Editing a minibinder against a streptococcal glycosyltransferase

An arginine following three glycines marks this site on a putative glycosyltransferase from Streptococcus. The binder, 82 residues long, lays its first strand between that arginine's loop and a target strand. All structures here are computed rather than measured, as is every verdict on whether binding rises, falls or holds.

Target sequence: MENELISIIVPIYNVENYLRQCLDSILNQTYQNFECLLINDGSPDNSADICREYVEKDSRFKYFEKENGGVSSARNLGIERSGGGRTLRLLTQMIG

Starting binder: QPNRIVLVIDANIGAPTLQITAKDGKRRISITITFPDPKDKSKVKHTRNLELDGDRLTVTDVISRPGRPDERRTATYDLAPQ

Predicted structure:
């Protein structure tokens, strides 16, 4: 379990005011074997520049853009671009 | 094929934060996301615990809201031969 790759997919739309807090929490993890896929779902705000900042800071961060299509489409792109292997579905969006 | 854990964090839910810790050595991972409830802004804490015992994965979700009992769900998965 300790050596399992954790692929963290972050769908991004219109979140420039919240994004740094989220990404800082990921950057500061003690668990080492992760990749973080930042999926910009056509955000109209400054989120792209923020994402590029984190990619520059840490090679475990990866950045992808797509035309706006909603959180499910961004999640699906993130899964497609994540590392190979058997997927263990863990957490989803908490908005009920 | 090697196992991997896929975690989706929607930054659109108002500044979620993520914490991942390994517990009891190498067999348990705890993942916690804290975020404001979209409706009333109260702090929601969602903890997902993963425990691997041989090829059996147990996933326990605990959702905590102020002033409410915790919501708990448990699921078990058999990780097919690698």

Each round tests an edit against the working design, the best so far. Edited residues are the binder's, and the residues they touch are the target's.

Round 1 tries Leu18Met. In the second strand, Leu18 rests against target Ile8 and Ile26, its backbone hydrogen-bonding to Ser25 and Gln29. What happens to binding?

Result: Predicted binding stays about level. Methionine loses Ile26 but keeps the rest, so another greasy side chain seems acceptable. Leucine stays.

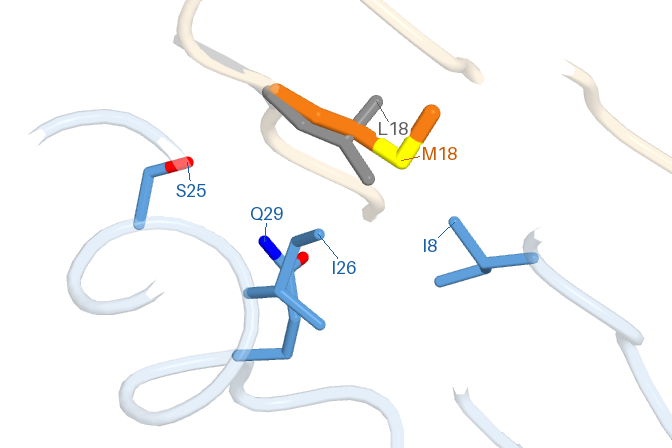
Leu18Met with target Ile8, Ser25, Ile26 and Gln29, the old side chain gray, the new one orange and the target blue. Throughout, dashed lines are the polar contacts of just the one model drawn; a bond that most other predictions lack is treated as absent in the text.

Round 2 tries Val6Thr. First-strand Val6 touches target Ile9 and Thr87 and pairs backbones with Leu90. Does binding drop?

Result: No, it is predicted to hold steady. Threonine keeps the side-chain contacts, probably because it shares valine's branched shape, while backbone pairing shifts to Arg86 and Leu88. Valine stays.

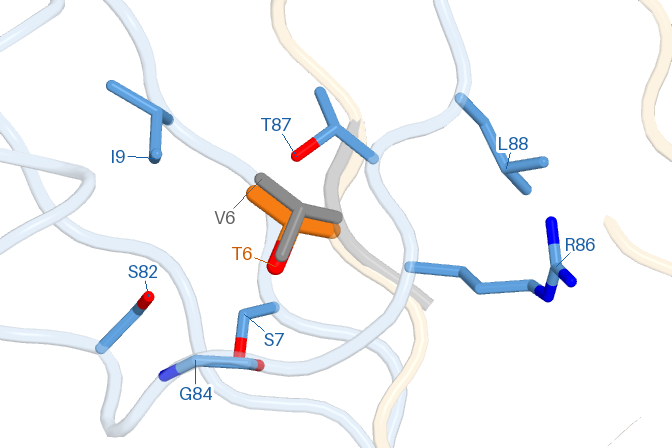
Val6Thr with target Ile9, Arg86, Thr87 and Leu88.

Round 3 tries Leu18Glu, replacing the leucine that meets target Ile8 and Ile26. Is binding gained or reduced?

Result: Greatly reduced, in the prediction. The binder can no longer be placed reliably. Since methionine is tolerated, the likely problem is burying a charge against hydrophobic residues. The edit is dropped.

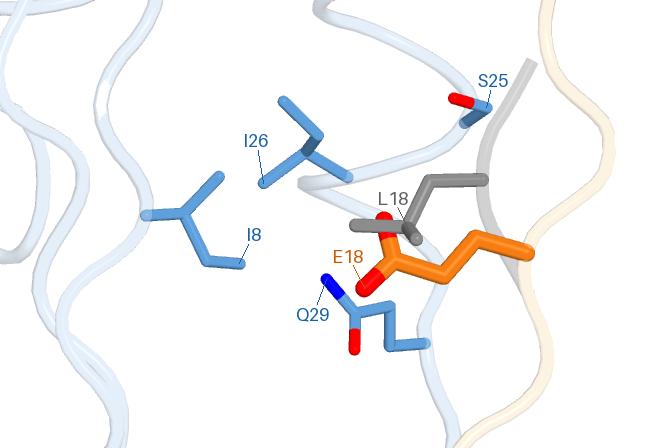
Leu18Glu with target Ile8, Ser25, Ile26 and Gln29.

Round 4 tries Pro2Arg. Pro2, in the opening loop, makes a backbone hydrogen bond with target Arg86. Is binding tightened or loosened?

Result: Seemingly neither, as modelled. Arginine keeps that bond, which needs no particular side chain. Proline stays.

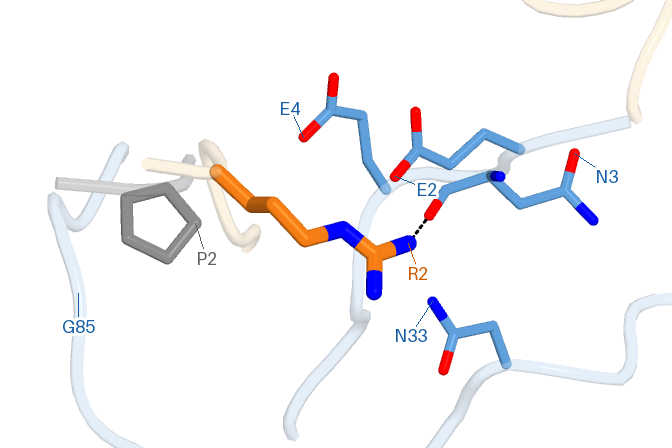
Pro2Arg with target Glu2, Glu4 and Gly85.

Round 5 tries Pro2Lys, at the same backbone link to target Arg86. Is this a neutral change?

Result: Yes, it is predicted to be neutral. The link survives again, and lysine, like arginine, finds no steady partner for its charge. The edit is not kept.

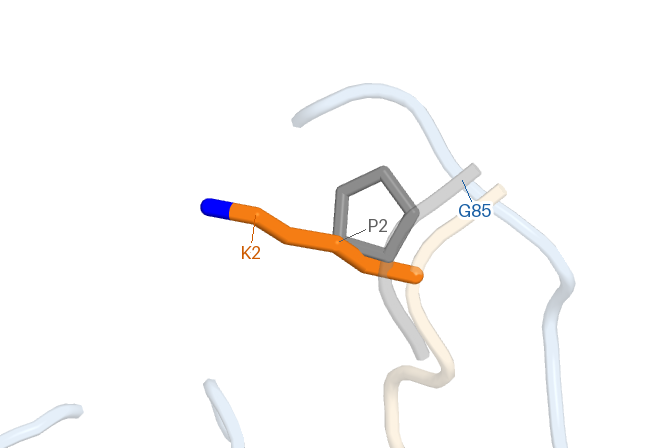
Pro2Lys with target Gly85.

Round 6 tries Ala80Ser. Ala80, in the binder's tail, has no lasting contact with the target. Does this make a weaker binder?

Result: No, computed binding is essentially unchanged. Serine only grazes target Arg86, apparently too lightly to matter. Alanine stays.

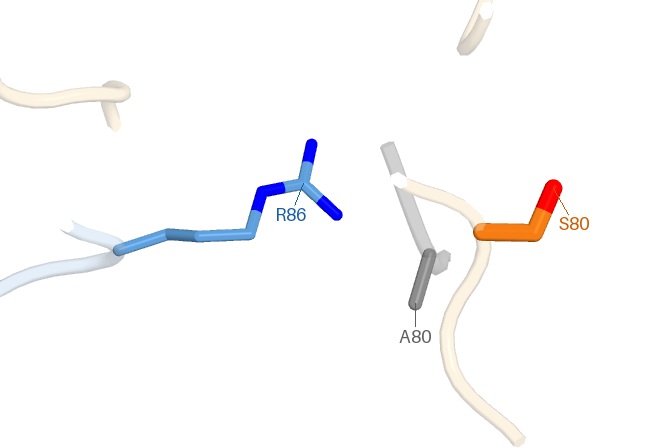
Ala80Ser with target Arg86.

Round 7 tries Val8Thr. First-strand Val8 lies against target Pro11 and Arg75. What happens to binding?

Result: Predicted binding stays about level. Threonine keeps Arg75, trades Pro11 for Ile9 and makes a backbone hydrogen bond to Thr92. This spot seems to tolerate a hydroxyl, but valine stays.

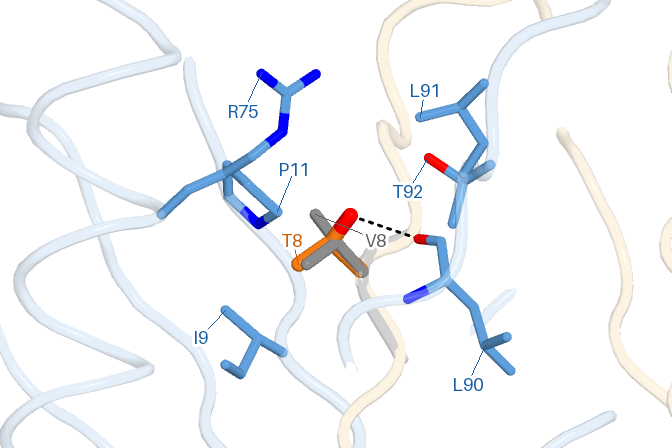
Val8Thr with target Ile9, Pro11, Arg75 and Thr92.

Round 8 tries Ile33Leu. Ile33, in the third strand, has no consistent target contact. Does binding drop?

Result: No, it is predicted to climb, and Leu33 joins the working design. Leucine has no consistent contact either, so the interface does not explain the gain. It may fit the binder's own fold better.

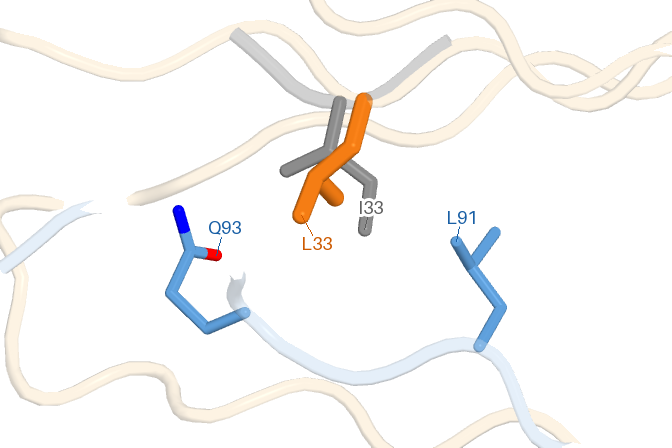
Ile33Leu with target Leu91 and Gln93.

Round 9 tries Ile5Leu. First-strand Ile5 pairs backbones with target Leu5 and Ser7 and nestles against Ile6 and Leu88. Is binding gained or reduced?

Result: Reduced, by prediction. Leucine keeps the hydrophobic contacts but loses the pairing with target Leu5, and binder Pro2 lets go of Arg86. Isoleucine's branch near the backbone, which favors strands, may matter here. Isoleucine stays.

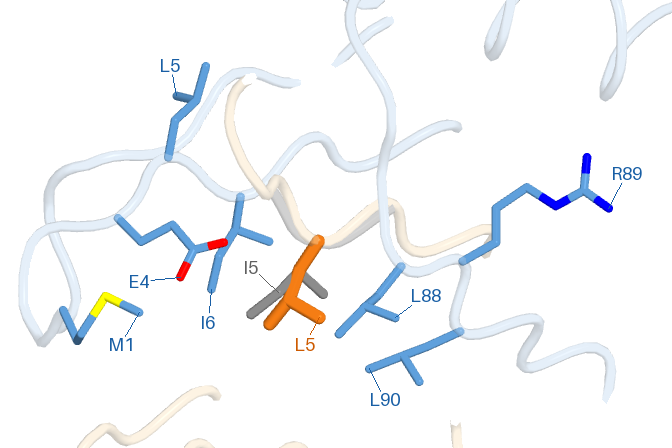
Ile5Leu with target Leu5, Ile6 and Leu88.

Round 10 tries Val8Tyr. In the working design, Val8 touches target Ile9, Pro11 and Arg75. Is binding tightened or loosened?

Result: Neither, by the look of the model. Tyrosine gives up Pro11, reaches Ile79 and pairs backbones with Leu91. With threonine also tolerated, this position appears roomy and undemanding. Valine stays.

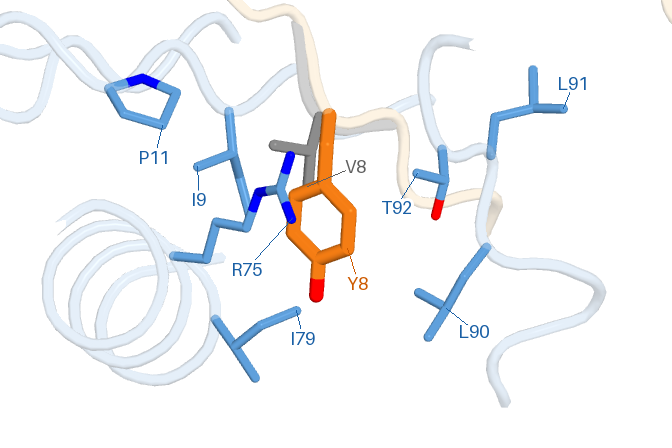
Val8Tyr with target Ile9, Arg75, Ile79 and Leu91.

Round 11 tries Ile5Val, at the strand residue that meets target Ile6 and Leu88. Is this a neutral change?

Result: No, it is predicted to be detrimental. Valine preserves the backbone pairing but no longer reaches Leu88. Taken with the leucine result, this suggests a need for both isoleucine's branching and its length. The edit is dropped.

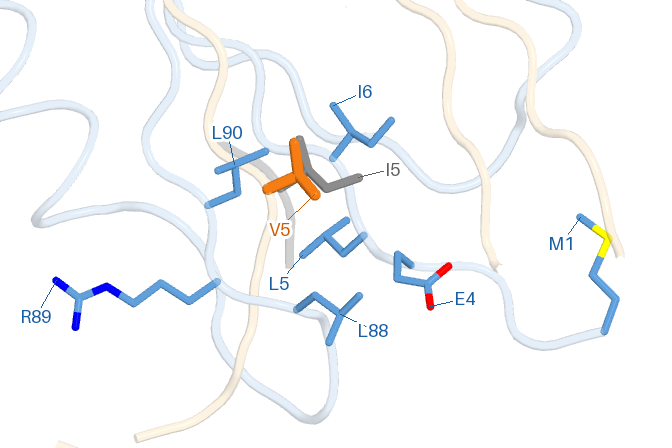
Ile5Val with target Leu5, Ile6 and Leu88.

Round 12 tries Ala11Leu. Ala11, in the loop after the first strand, touches target Val15. Does this make a weaker binder?

Result: No, a stronger one is predicted, and Leu11 is carried forward. Leucine keeps Val15 and adds Val10 and Cys22, probably filling a hydrophobic hollow that alanine leaves open.

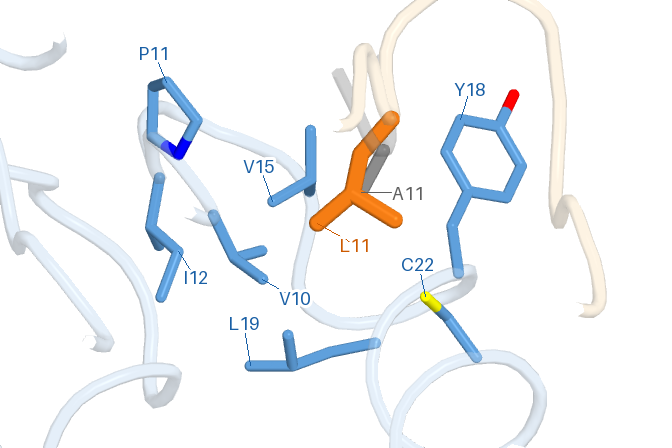
Ala11Leu with target Val10, Val15 and Cys22.

Round 13 tries Leu7Ser. Midway along the first strand, Leu7 pairs backbones with target Ser7 and Ile9 and leans on Leu91. What happens to binding?

Result: Predicted binding deteriorates sharply. Serine keeps the pairing but loses Leu91, and binder Val6 parts from target Arg89, Leu90 and Leu91. The leucine likely holds that target strand in place, and it stays.

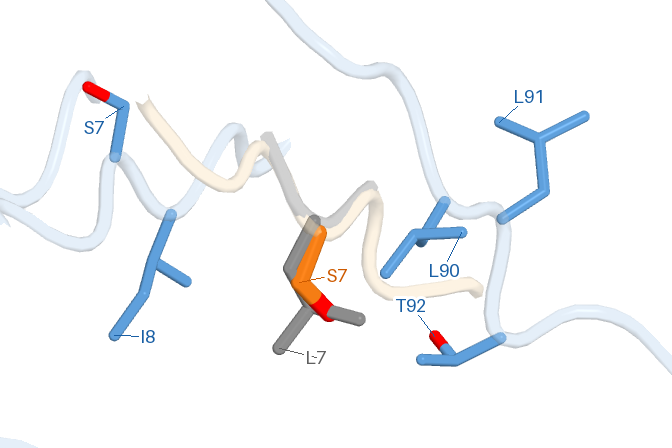
Leu7Ser with target Ser7, Leu90 and Leu91.

Round 14 tries Pro16Gly. Pro16, just before the second strand, brushes target Gln21 and Cys22. Does binding drop?

Result: Yes, it is predicted to drop steeply. Glycine brushes the same residues, so local contacts offer no explanation. Proline may stiffen a loop that glycine leaves floppy. The edit is dropped.

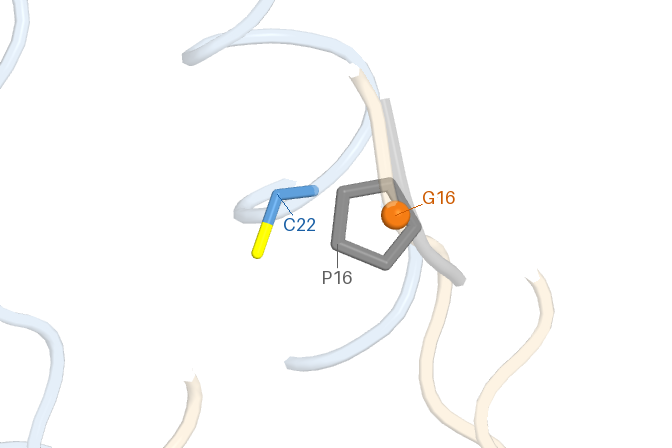
Pro16Gly with target Cys22.

Round 15 tries Leu33Gln. Third-strand Leu33 now makes only glancing contact with target Gln93. Is binding gained or reduced?

Result: Much reduced, as computed. Glutamine meets target Met94, while the binder's first residues lose their hold on Gly85 and Arg86. A polar group may unsettle a binder core that accepts isoleucine and prefers leucine. Leucine stays.

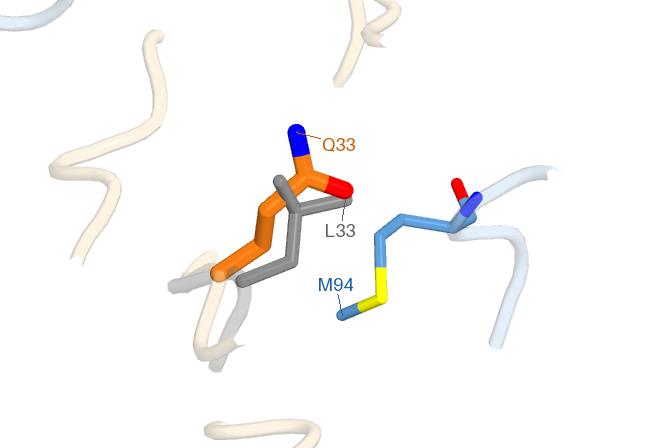
Leu33Gln with target Met94, the old binder laid onto the new pose.

Round 16 tries Ala15Arg. Loop residue Ala15 sits against Tyr18 and Gln21 on a target helix, its backbone hydrogen-bonding to Gln21. Is binding tightened or loosened?

Result: Greatly loosened, by the look of the model. Arginine keeps Gln21 but loses Tyr18, and binder Val8 stops pairing with target Leu91. Size or charge could be responsible. Alanine stays.

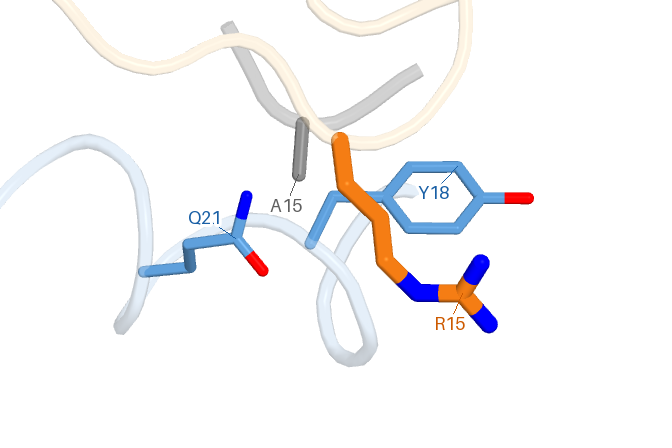
Ala15Arg with target Tyr18 and Gln21.

Round 17 tries Ala15Leu, at the same spot against target Tyr18 and Gln21. Is this a neutral change?

Result: No, it is predicted to be highly detrimental. Leucine retains both partners, yet binder Val6 separates from target Arg89, Leu90 and Leu91. Charged and uncharged replacements both do badly, so bulk probably nudges the binder out of position. Alanine stays.

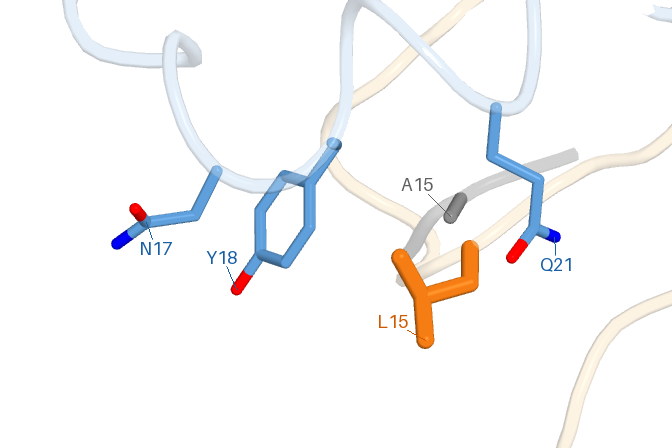
Ala15Leu with target Tyr18 and Gln21.

Round 18 tries Ala22Val. Second-strand Ala22 touches target Tyr31. Does this make a weaker binder?

Result: No, a stronger one is predicted, and Val22 is kept. Valine holds Tyr31 and reaches target Glu2, which also forms a salt bridge with binder Lys26. A slightly larger, strand-favoring side chain plausibly firms up this edge.

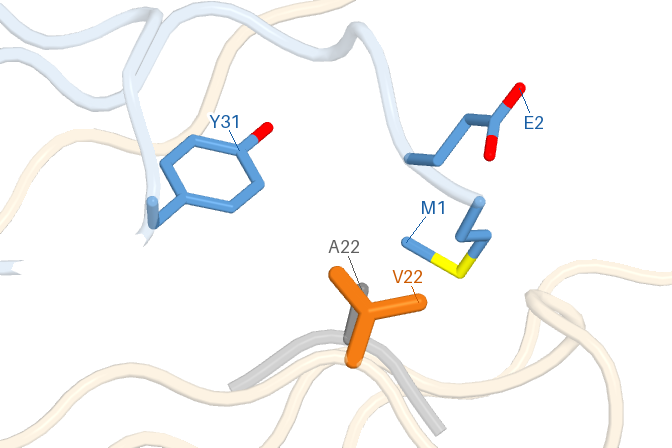
Ala22Val with target Met1, Glu2 and Tyr31.

The best design overall carries Ile33Leu, Ala11Leu and Ala22Val. It is predicted to bind far better than the starting binder, and its interface is modelled with confidence.

Final binder: QPNRIVLVIDLNIGAPTLQITVKDGKRRISITLTFPDPKDKSKVKHTRNLELDGDRLTVTDVISRPGRPDERRTATYDLAPQ

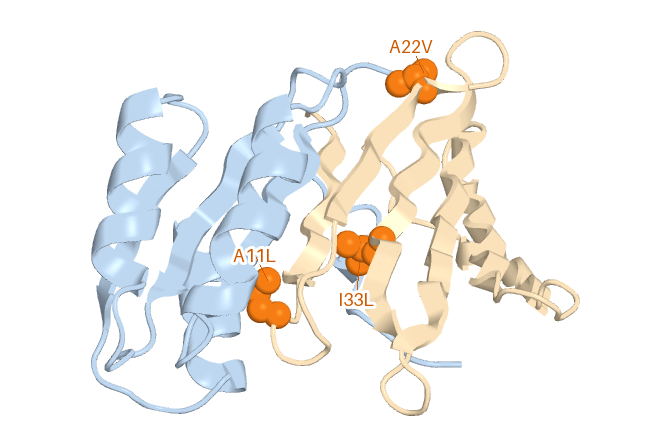
The whole final complex, with the target pale blue, the binder pale orange and side chains that differ from the start as orange spheres.

What does this target want? The predictions favor a binder strand paired along both edges, with target Leu5, Ser7 and Ile9 on one side and the stretch from Arg86 to Leu91 on the other. Hydrophobic side chains appear to secure it: isoleucine at binder position 5 against target Ile6 and Leu88, and leucine at 7 against target Leu91. Beyond that strand, they favor leucine at 11 for target Val10, Val15 and Cys22, leucine or methionine at 18 against target Ile8, and valine at 22 beside target Tyr31. Alanine at 15, proline at 16 and leucine at 33 are favored too, perhaps for fit and fold more than contact.

Binder positions 2, 6, 8 and 80 accept the replacements tried, without predicted gain. The predictions argue against a negative charge at 18, polar residues at 7 or 33, bulk at 15, glycine at 16, and even isoleucine's close relatives at 5.